# Designing a minibinder against a bacterial DUF2622 domain-containing protein

Target: MTNFVTRVELHSATSDDYEALHTHMAAKGFKRTIVGGDGVTYNLPSATYSYVGNATTETVRDAARAAANSTGKSSWIVSTEGLSSWYLPNA

Starting binder, 93 residues: GAYFIFSKPKKVSFDLDEDYDEGGGDDEKNDKALKKFAESFLDEMVEEYKLDDEEVKALKKIIEKGDPAYALSALWFFDAAKENGLEIEIVVS

Folding the sequences together gives this model.
Amino acid sequence: MTNFVTRVELHSATSDDYEALHTHMAAKGFKRTIVGGDGVTYNLPSATYSYVGNATTETVRDAARAAANSTGKSSWIVSTEGLSSWYLPNA
Amino acid sequence: GAYFIFSKPKKVSFDLDEDYDEGGGDDEKNDKALKKFAESFLDEMVEEYKLDDEEVKALKKIIEKGDPAYALSALWFFDAAKENGLEIEIVVS
């Protein structure tokens, strides 16, 4: 199982377009939360999604492209592959 | 104080153009495209979180260091930290 983080930037988009994006992304298996290395679940910001699965980075990117295209807006998409660790030590 | 520790991504894949697959094989072109994405991403965060001048300057410096994959990871963690109300300190040196 591999972790991916994807950001979709819609252009000339309204808040309604981003709500549609969220629905299309969810249908493709993307989530709007991420589990940190500490086991805590964090919310991802708008337009940022996590995906966990057995896929290539390009496959994940292309799934996000399909979701973004369903909004009818132009977009930029970046997907990254790899675990992210969040650590908040005491000062 | 709190801070992030995260791994550099193993791979970055992007689609910044509907009809891409440019054949150039030119790493300079890819770096420029990712930098442009990172700059747009920063602009959105400035508006969303009302980042102050020092925060913007630090993030711009990270983008300018010439490792776009690292810059993107740093921006994503900063964005996620702000969304979750976490205090973070950007260490530039």
């Amino acid at each position: 199982m591999t972790n991916f983080v994807t950001r979709v930037e819609l252009h000339s988009a309204t808040s309604d377009d981003y709500e549609a994006l969220h629905t299309h992304m969810a249908a493709k298996g993307f989530k709007r939360t991420i589990v940190g290395g500490d086991g805590v679940t964090y919310n991802l910001p708008s337009a940022t999604y996590s995906y966990v699965g057995n896929a290539t980075t390009e496959t994940v990117r292309d799934a996000a492209r399909a979701a973004a295209n369903s909004t009818g807006k132009s977009s930029w998409i970046v997907s990254t592959e790899g675990l992210s660790s969040w650590y908040l030590p005491n000062a | 104080g709190a801070y992030f520790i995260f791994s550099k991504p193993k791979k970055v894949s992007f689609d910044l153009d509907e009809d891409y697959d440019e054949g150039g094989g030119d790493d300079e072109k890819n770096d420029k495209a990712l930098k442009k994405f990172a700059e747009s991403f920063l602009d959105e965060m400035v508006e969303e979180y009302k980042l102050d001048d020092e925060e913007v300057k630090a993030l711009k410096k990270i983008i300018e260091k010439g490792d776009p994959a690292y810059a993107l990871s740093a921006l994503w963690f900063f964005d996620a930290a702000k969304e979750n109300g976490l205090e973070i300190e950007i260490v530039v040196s």

## The site

The binder's second strand pairs with the target's strand at Ile77–Glu81, beside a target helix bearing Glu58, Arg61 and Arg65. Binder helices cover the sheet around the target's Arg7 and Trp76, while the first strand meets the target's Trp86–Leu88. All structures and binding outcomes here are computed, not measured.

## The first two strands and helix 3

With glutamate in place of the binder's Ala2 and valine in place of Phe4, predicted affinity decreases from the start. The originals lie against the target's Leu88 and Trp86, so added charge and a lost ring may both hurt. The mutant has no reliable pose.

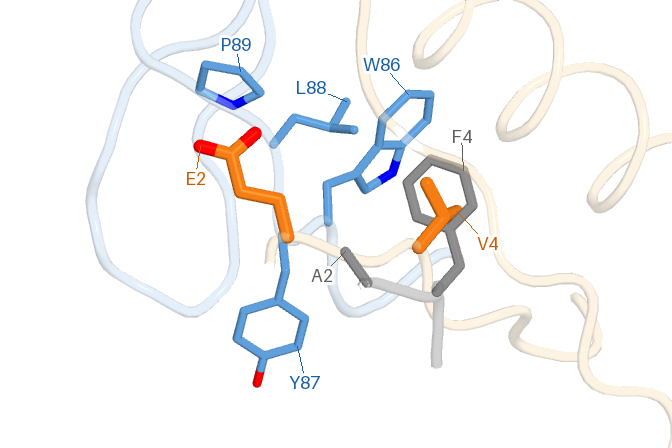
Glu2 and Val4 near the target's Trp86 and Leu88, with old side chains gray, new ones orange and target residues blue. Here and below, any dashes link polar atoms that lie close in one sampled model; some don't hold up in repeat predictions, and the text doesn't count them.

With lysine in place of Phe14 and isoleucine in place of Ala80, predicted affinity stands above the starting design's. Position 14 trades packing on the target's Val78 for a backbone hydrogen bond to its Arg61. Ile80 meets the target's Leu44 instead of Pro45, plausibly adding hydrophobic cover. Both swaps carry forward, their shares unknown.

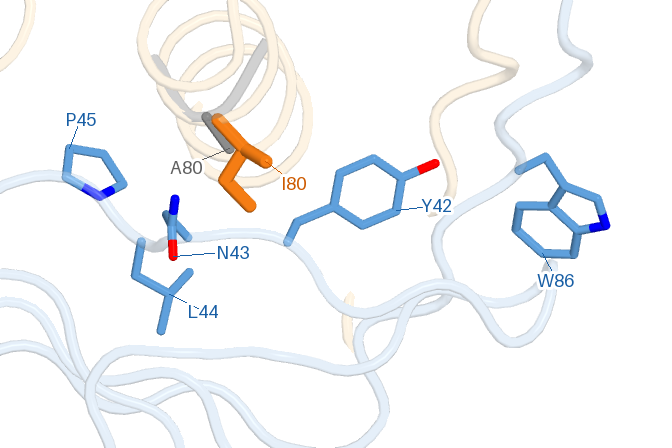
Ile80 near the target's Leu44 and Pro45.

Between the best design so far and a mutant with alanine in place of Gly1, tyrosine in place of Glu44 and arginine in place of Trp76, the former is predicted to bind far better. No dependable pose emerges. Glu44's salt bridge to the target's Arg7 is given up, and a positive charge replaces the ring packed against that arginine and the target's Val5 and Leu83. Either could be costly.

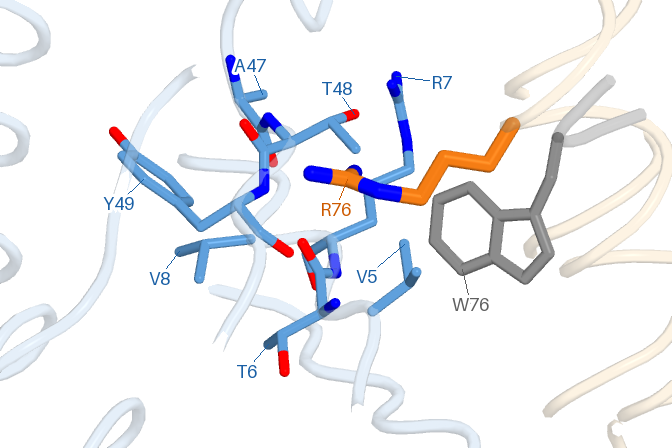
Arg76, overlaid on the earlier pose, near the target's Val5, Arg7 and Thr48.

A mutant with methionine in place of Phe77 is, by the model's reckoning, a much weaker binder. The ring rests on the target's Leu83 and Ser84, and a flexible chain may cover them poorly, though the mutant's pose is too uncertain to tell.

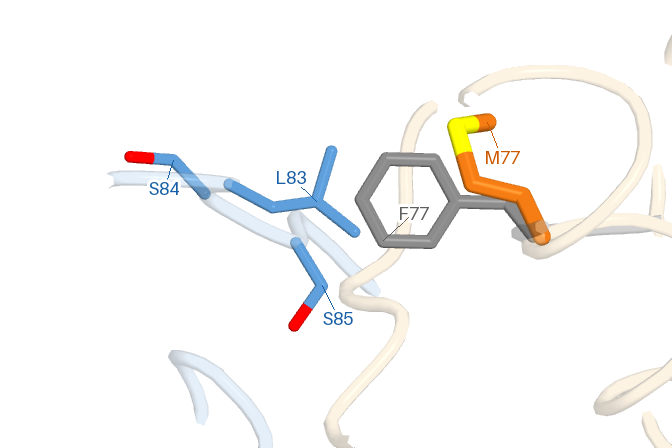
Met77, overlaid on the earlier pose, near the target's Leu83 and Ser84.

Modeling suggests that arginine in place of Phe4, isoleucine in place of Phe41 and tyrosine in place of Phe77 greatly loosen binding. The original rings touch the target's Trp86, Arg7 and Leu83, respectively. With all altered and no trustworthy pose, the cause stays open.

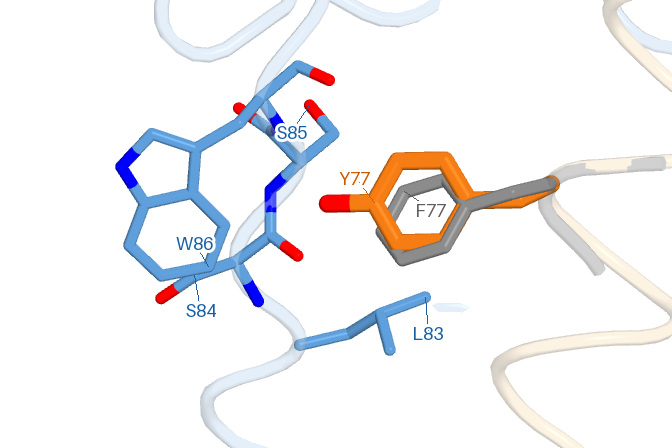
Tyr77, overlaid on the earlier pose, near the target's Leu83 and Trp86.

Valine in place of Ser13, aspartate in place of Glu44 and phenylalanine in place of Trp76 make for a better predicted binder. Val13, a natural strand former, loses a hydrogen bond to the target's Arg61 but keeps the backbone pairing. Asp44 still bridges to the target's Arg7. Phe76 retains tryptophan's contacts and adds the target's Thr6, perhaps fitting more snugly. All three carry forward.

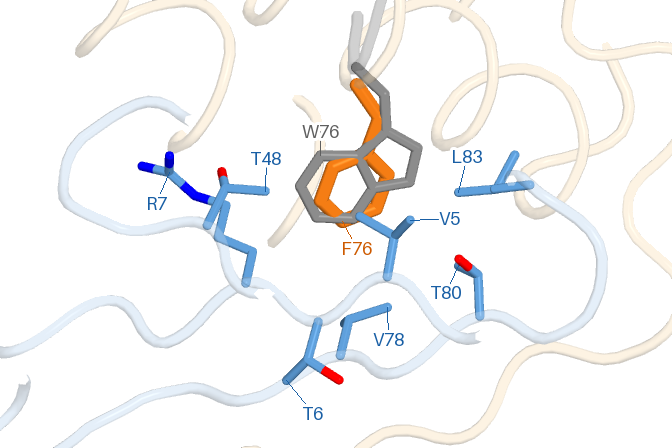
Phe76 among the target's Val5, Thr6, Arg7 and Leu83.

## Strand 2, its loops and helix 1

With serine in place of Gly1, alanine in place of Ser7 and glutamate in place of Asp17, predicted affinity increases. Ser1 and Ala7 only graze the target. The longer Glu17 keeps the salt bridge to the target's Arg65 and adds packing on its Ser75, a possible source of the gain. The binder's Tyr20 also hydrogen-bonds to the target's Arg61. These swaps are kept.

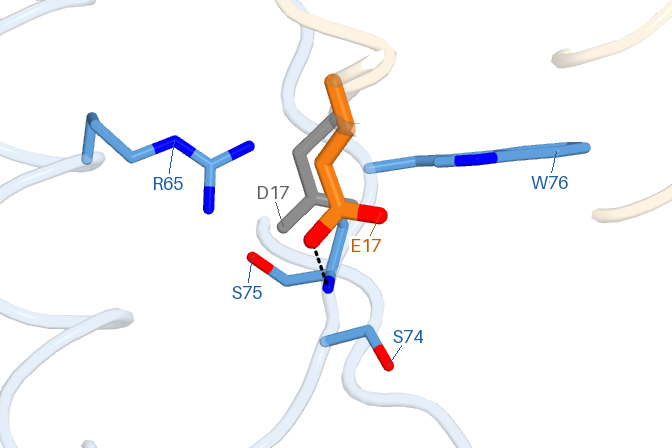
Glu17 beside the target's Arg65, Ser74 and Ser75.

With tyrosine in place of Lys14, computed affinity stands above that of the best design so far, and the swap stays. Both residues make the same backbone hydrogen bond to the target's Arg61, so contacts do not explain the gain.

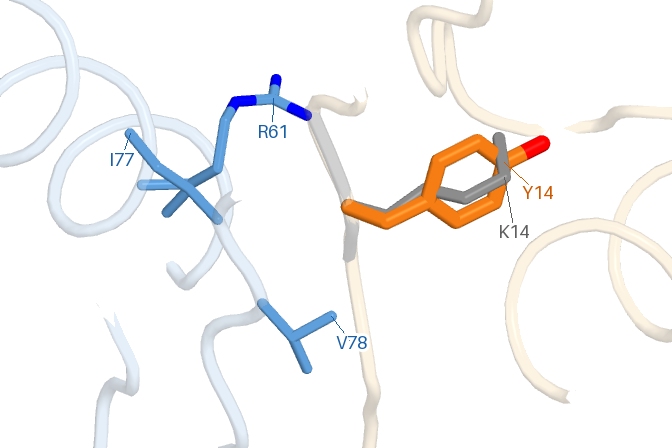
Tyr14 near the target's Arg61, Ile77 and Val78.

Between the best design so far and a mutant with valine in place of Ala7 and glutamine in place of Lys36, the former is the better predicted binder. Position 7 still just brushes the target's Ser84. Lysine's long chain lies against the target's Trp76, which glutamine hardly reaches, possibly explaining the drop.

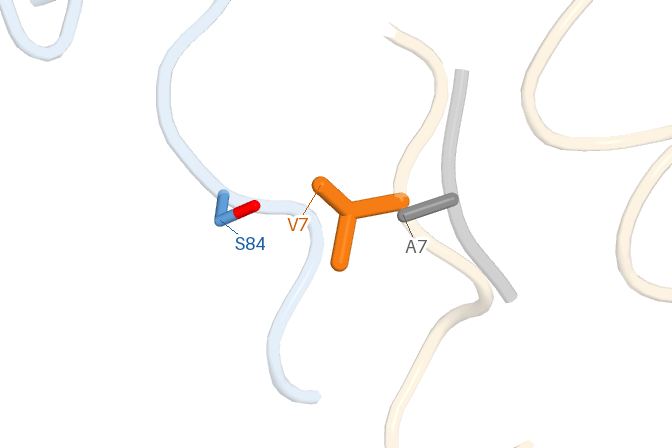
Val7 near the target's Ser84.

A mutant with proline in place of Glu17, arginine in place of Ser40 and glutamine in place of Glu55 is, as modeled, a much weaker binder. Arg40 gains a salt bridge to the target's Glu9, but Pro17 loses the one to its Arg65, keeping only a backbone hydrogen bond to its Trp76. Position 55 makes no lasting contact.

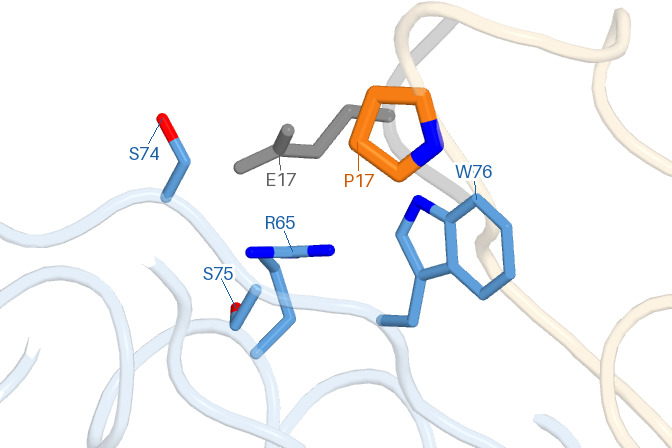
Pro17 near the target's Arg65 and Trp76.

The modeled complex suggests that proline in place of Glu17, arginine in place of Ser40 and proline in place of Ile88 loosen binding. Again the bridge to the target's Glu9 forms and Glu17's bridge to its Arg65 goes. Position 88 is off the interface, and contacts leave the smaller loss unexplained.

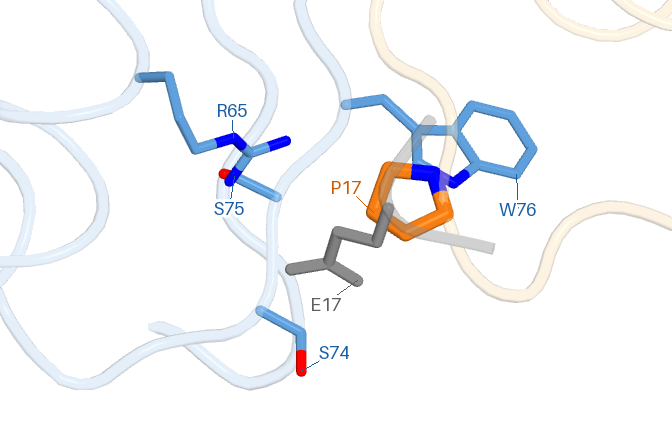
Pro17 beside the target's Arg65 and Ser75.

Glutamine in place of Tyr14, phenylalanine in place of Leu34 and methionine in place of Ser40 make for a far worse predicted binder. Gln14 keeps the backbone bond, Phe34 loses a faint touch on the target's Val78, and Met40 cannot replace serine's hydrogen bond to the target's Glu9. That lost polar partner may contribute.

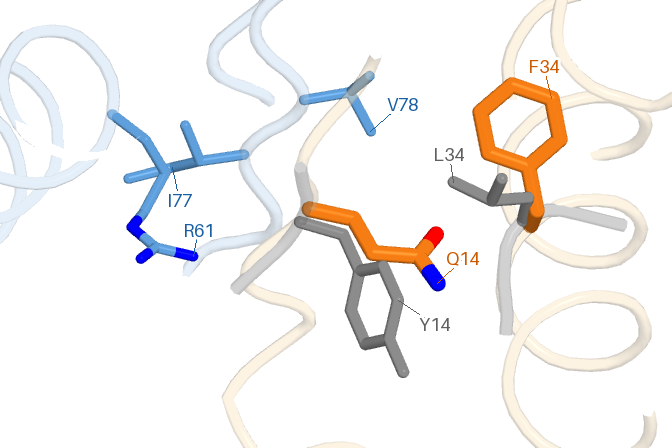
Gln14 and Phe34 with the target's Arg61, Ile77 and Val78.

With asparagine in place of Lys11, glycine in place of Leu16 and methionine in place of Leu86, predicted affinity decreases. Asn11 trades a salt bridge with the target's Glu58 for a hydrogen bond to its Thr57, and Gly16 gives up packing on its Trp76. Met86 shifts from the target's Leu88 to Tyr87. New backbone pairing near the binder's first strand apparently cannot compensate.

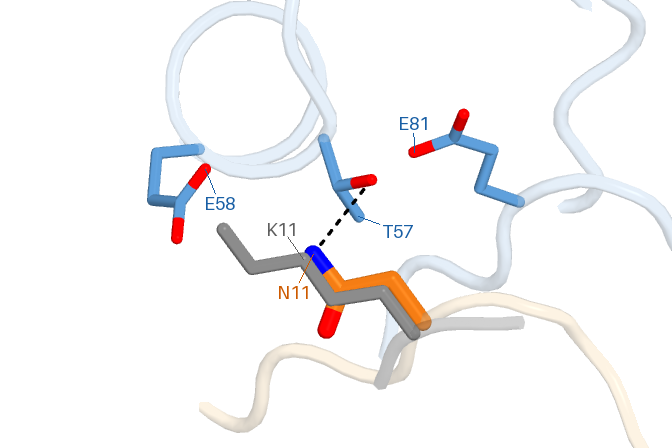
Asn11 near the target's Thr57, Glu58 and Glu81.

With proline in place of Glu17 and glutamate in place of Asp79, computed affinity stands far below that of the best design so far. Glu79 keeps the bridge to the target's Arg7 and adds a hydrogen bond to its Thr48. Pro17, again without a bridge to the target's Arg65, is the likelier culprit.

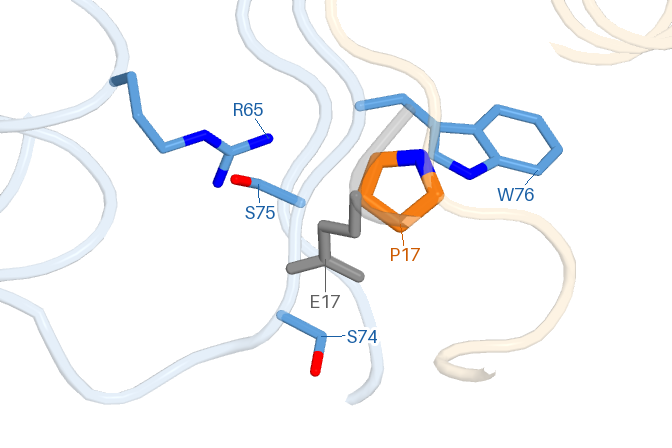
Pro17 near the target's Arg65, Ser74 and Ser75.

## The helices and the loop after strand 2

Between the best design so far and a mutant with arginine in place of Ser40 and methionine in place of Phe77, the model favors the former. Arg40 engages the target's Glu9 and His11, but Met77 leaves the target's Leu83 and Trp86 for Ser85, probably losing hydrophobic contact.

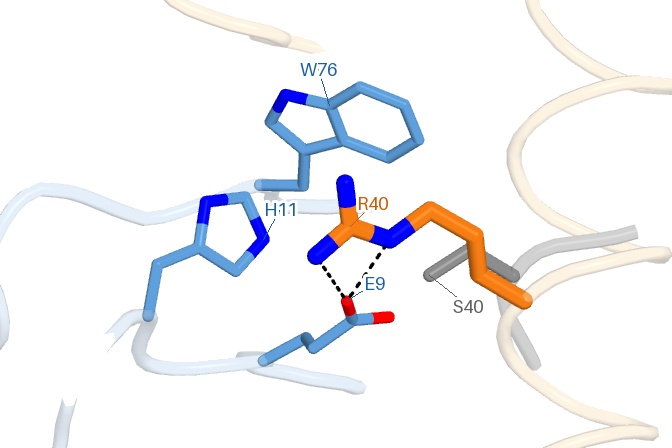
Arg40 beside the target's Glu9, His11 and Trp76.

A mutant with only methionine in place of Phe77 is, by the model's reckoning, a weaker binder. Methionine touches the target's Trp86 but loses its Leu83. This swap has now hurt alone in two backgrounds, suggesting that the patch prefers a broad ring.

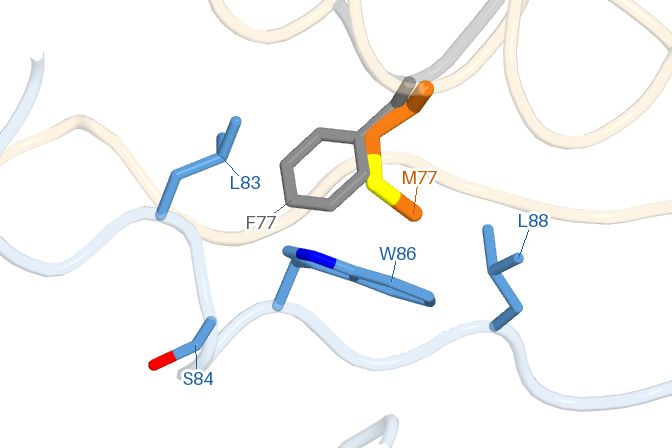
Met77 near the target's Leu83 and Trp86.

The modeled complex suggests that tyrosine in place of Phe76 greatly loosens binding. Tyrosine hydrogen-bonds to the backbone of the target's Val78 but loses packing on its Thr6 and Thr80. The pocket seems to lack room for a hydroxyl at the ring's tip, even a bonded one.

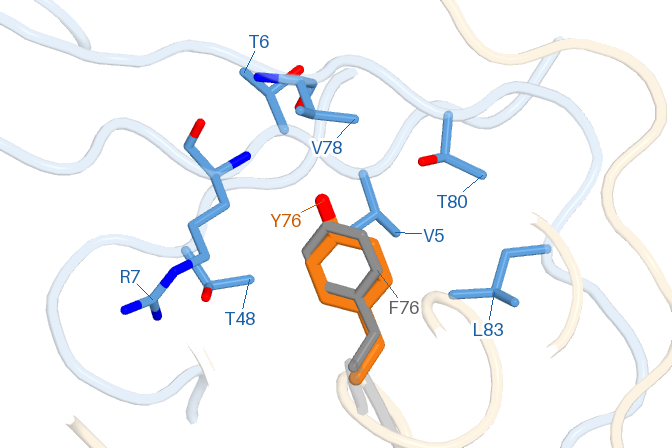
Tyr76 among the target's Thr6, Val78 and Thr80.

Proline in place of both Glu17 and Tyr20 makes for a worse predicted binder. Glu17's bridge to the target's Arg65 disappears, as do Tyr20's hydrogen bonds to the target's Arg61 and Asp62. Proline can supply neither interaction.

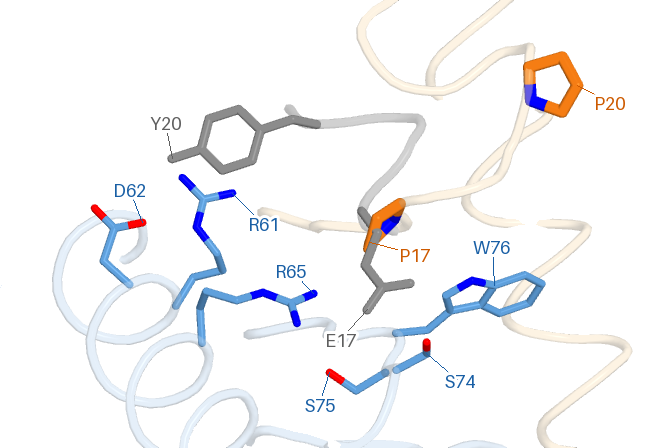
Pro17 and Pro20 with the target's Arg61, Asp62 and Arg65.

## What the target wants

The best design overall, predicted to bind far better than the start, carries Ser1, Ala7, Val13, Tyr14, Glu17, Asp44, Phe76 and Ile80.

Its sequence: SAYFIFAKPKKVVYDLEEDYDEGGGDDEKNDKALKKFAESFLDDMVEEYKLDDEEVKALKKIIEKGDPAYALSALFFFDIAKENGLEIEIVVS

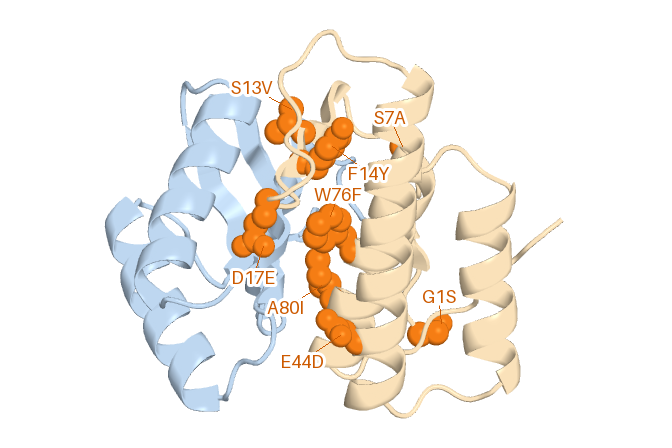
The final complex, with the target pale blue, the binder pale orange and changed side chains as orange spheres.

The predictions favor a binder strand, residues 10–15, paired with the target's sheet edge, and phenylalanines at binder positions 76 and 77 covering the target's Val5 and Leu83. Single swaps support those rings, and tyrosine over lysine at 14.

The remaining preferences rest on combined swaps and modeled contacts. Acids at binder positions 15 and 17 meet the target's Arg65, those at 44 and 79 meet its Arg7, and the binder's Lys11 meets its Glu58. The binder's Leu16, Lys36, Phe37 and Ser40 surround the target's Trp76, while binder Phe4 and Ile80 cover the target's Trp86.

The predictions disfavor tyrosine at 76 and methionine at 77. Every mutant with proline at 17 or a larger residue at 40 also fares worse, though neither change is tested alone. An added hydrogen bond or salt bridge is no assurance of a predicted gain when existing packing or charge pairs are lost.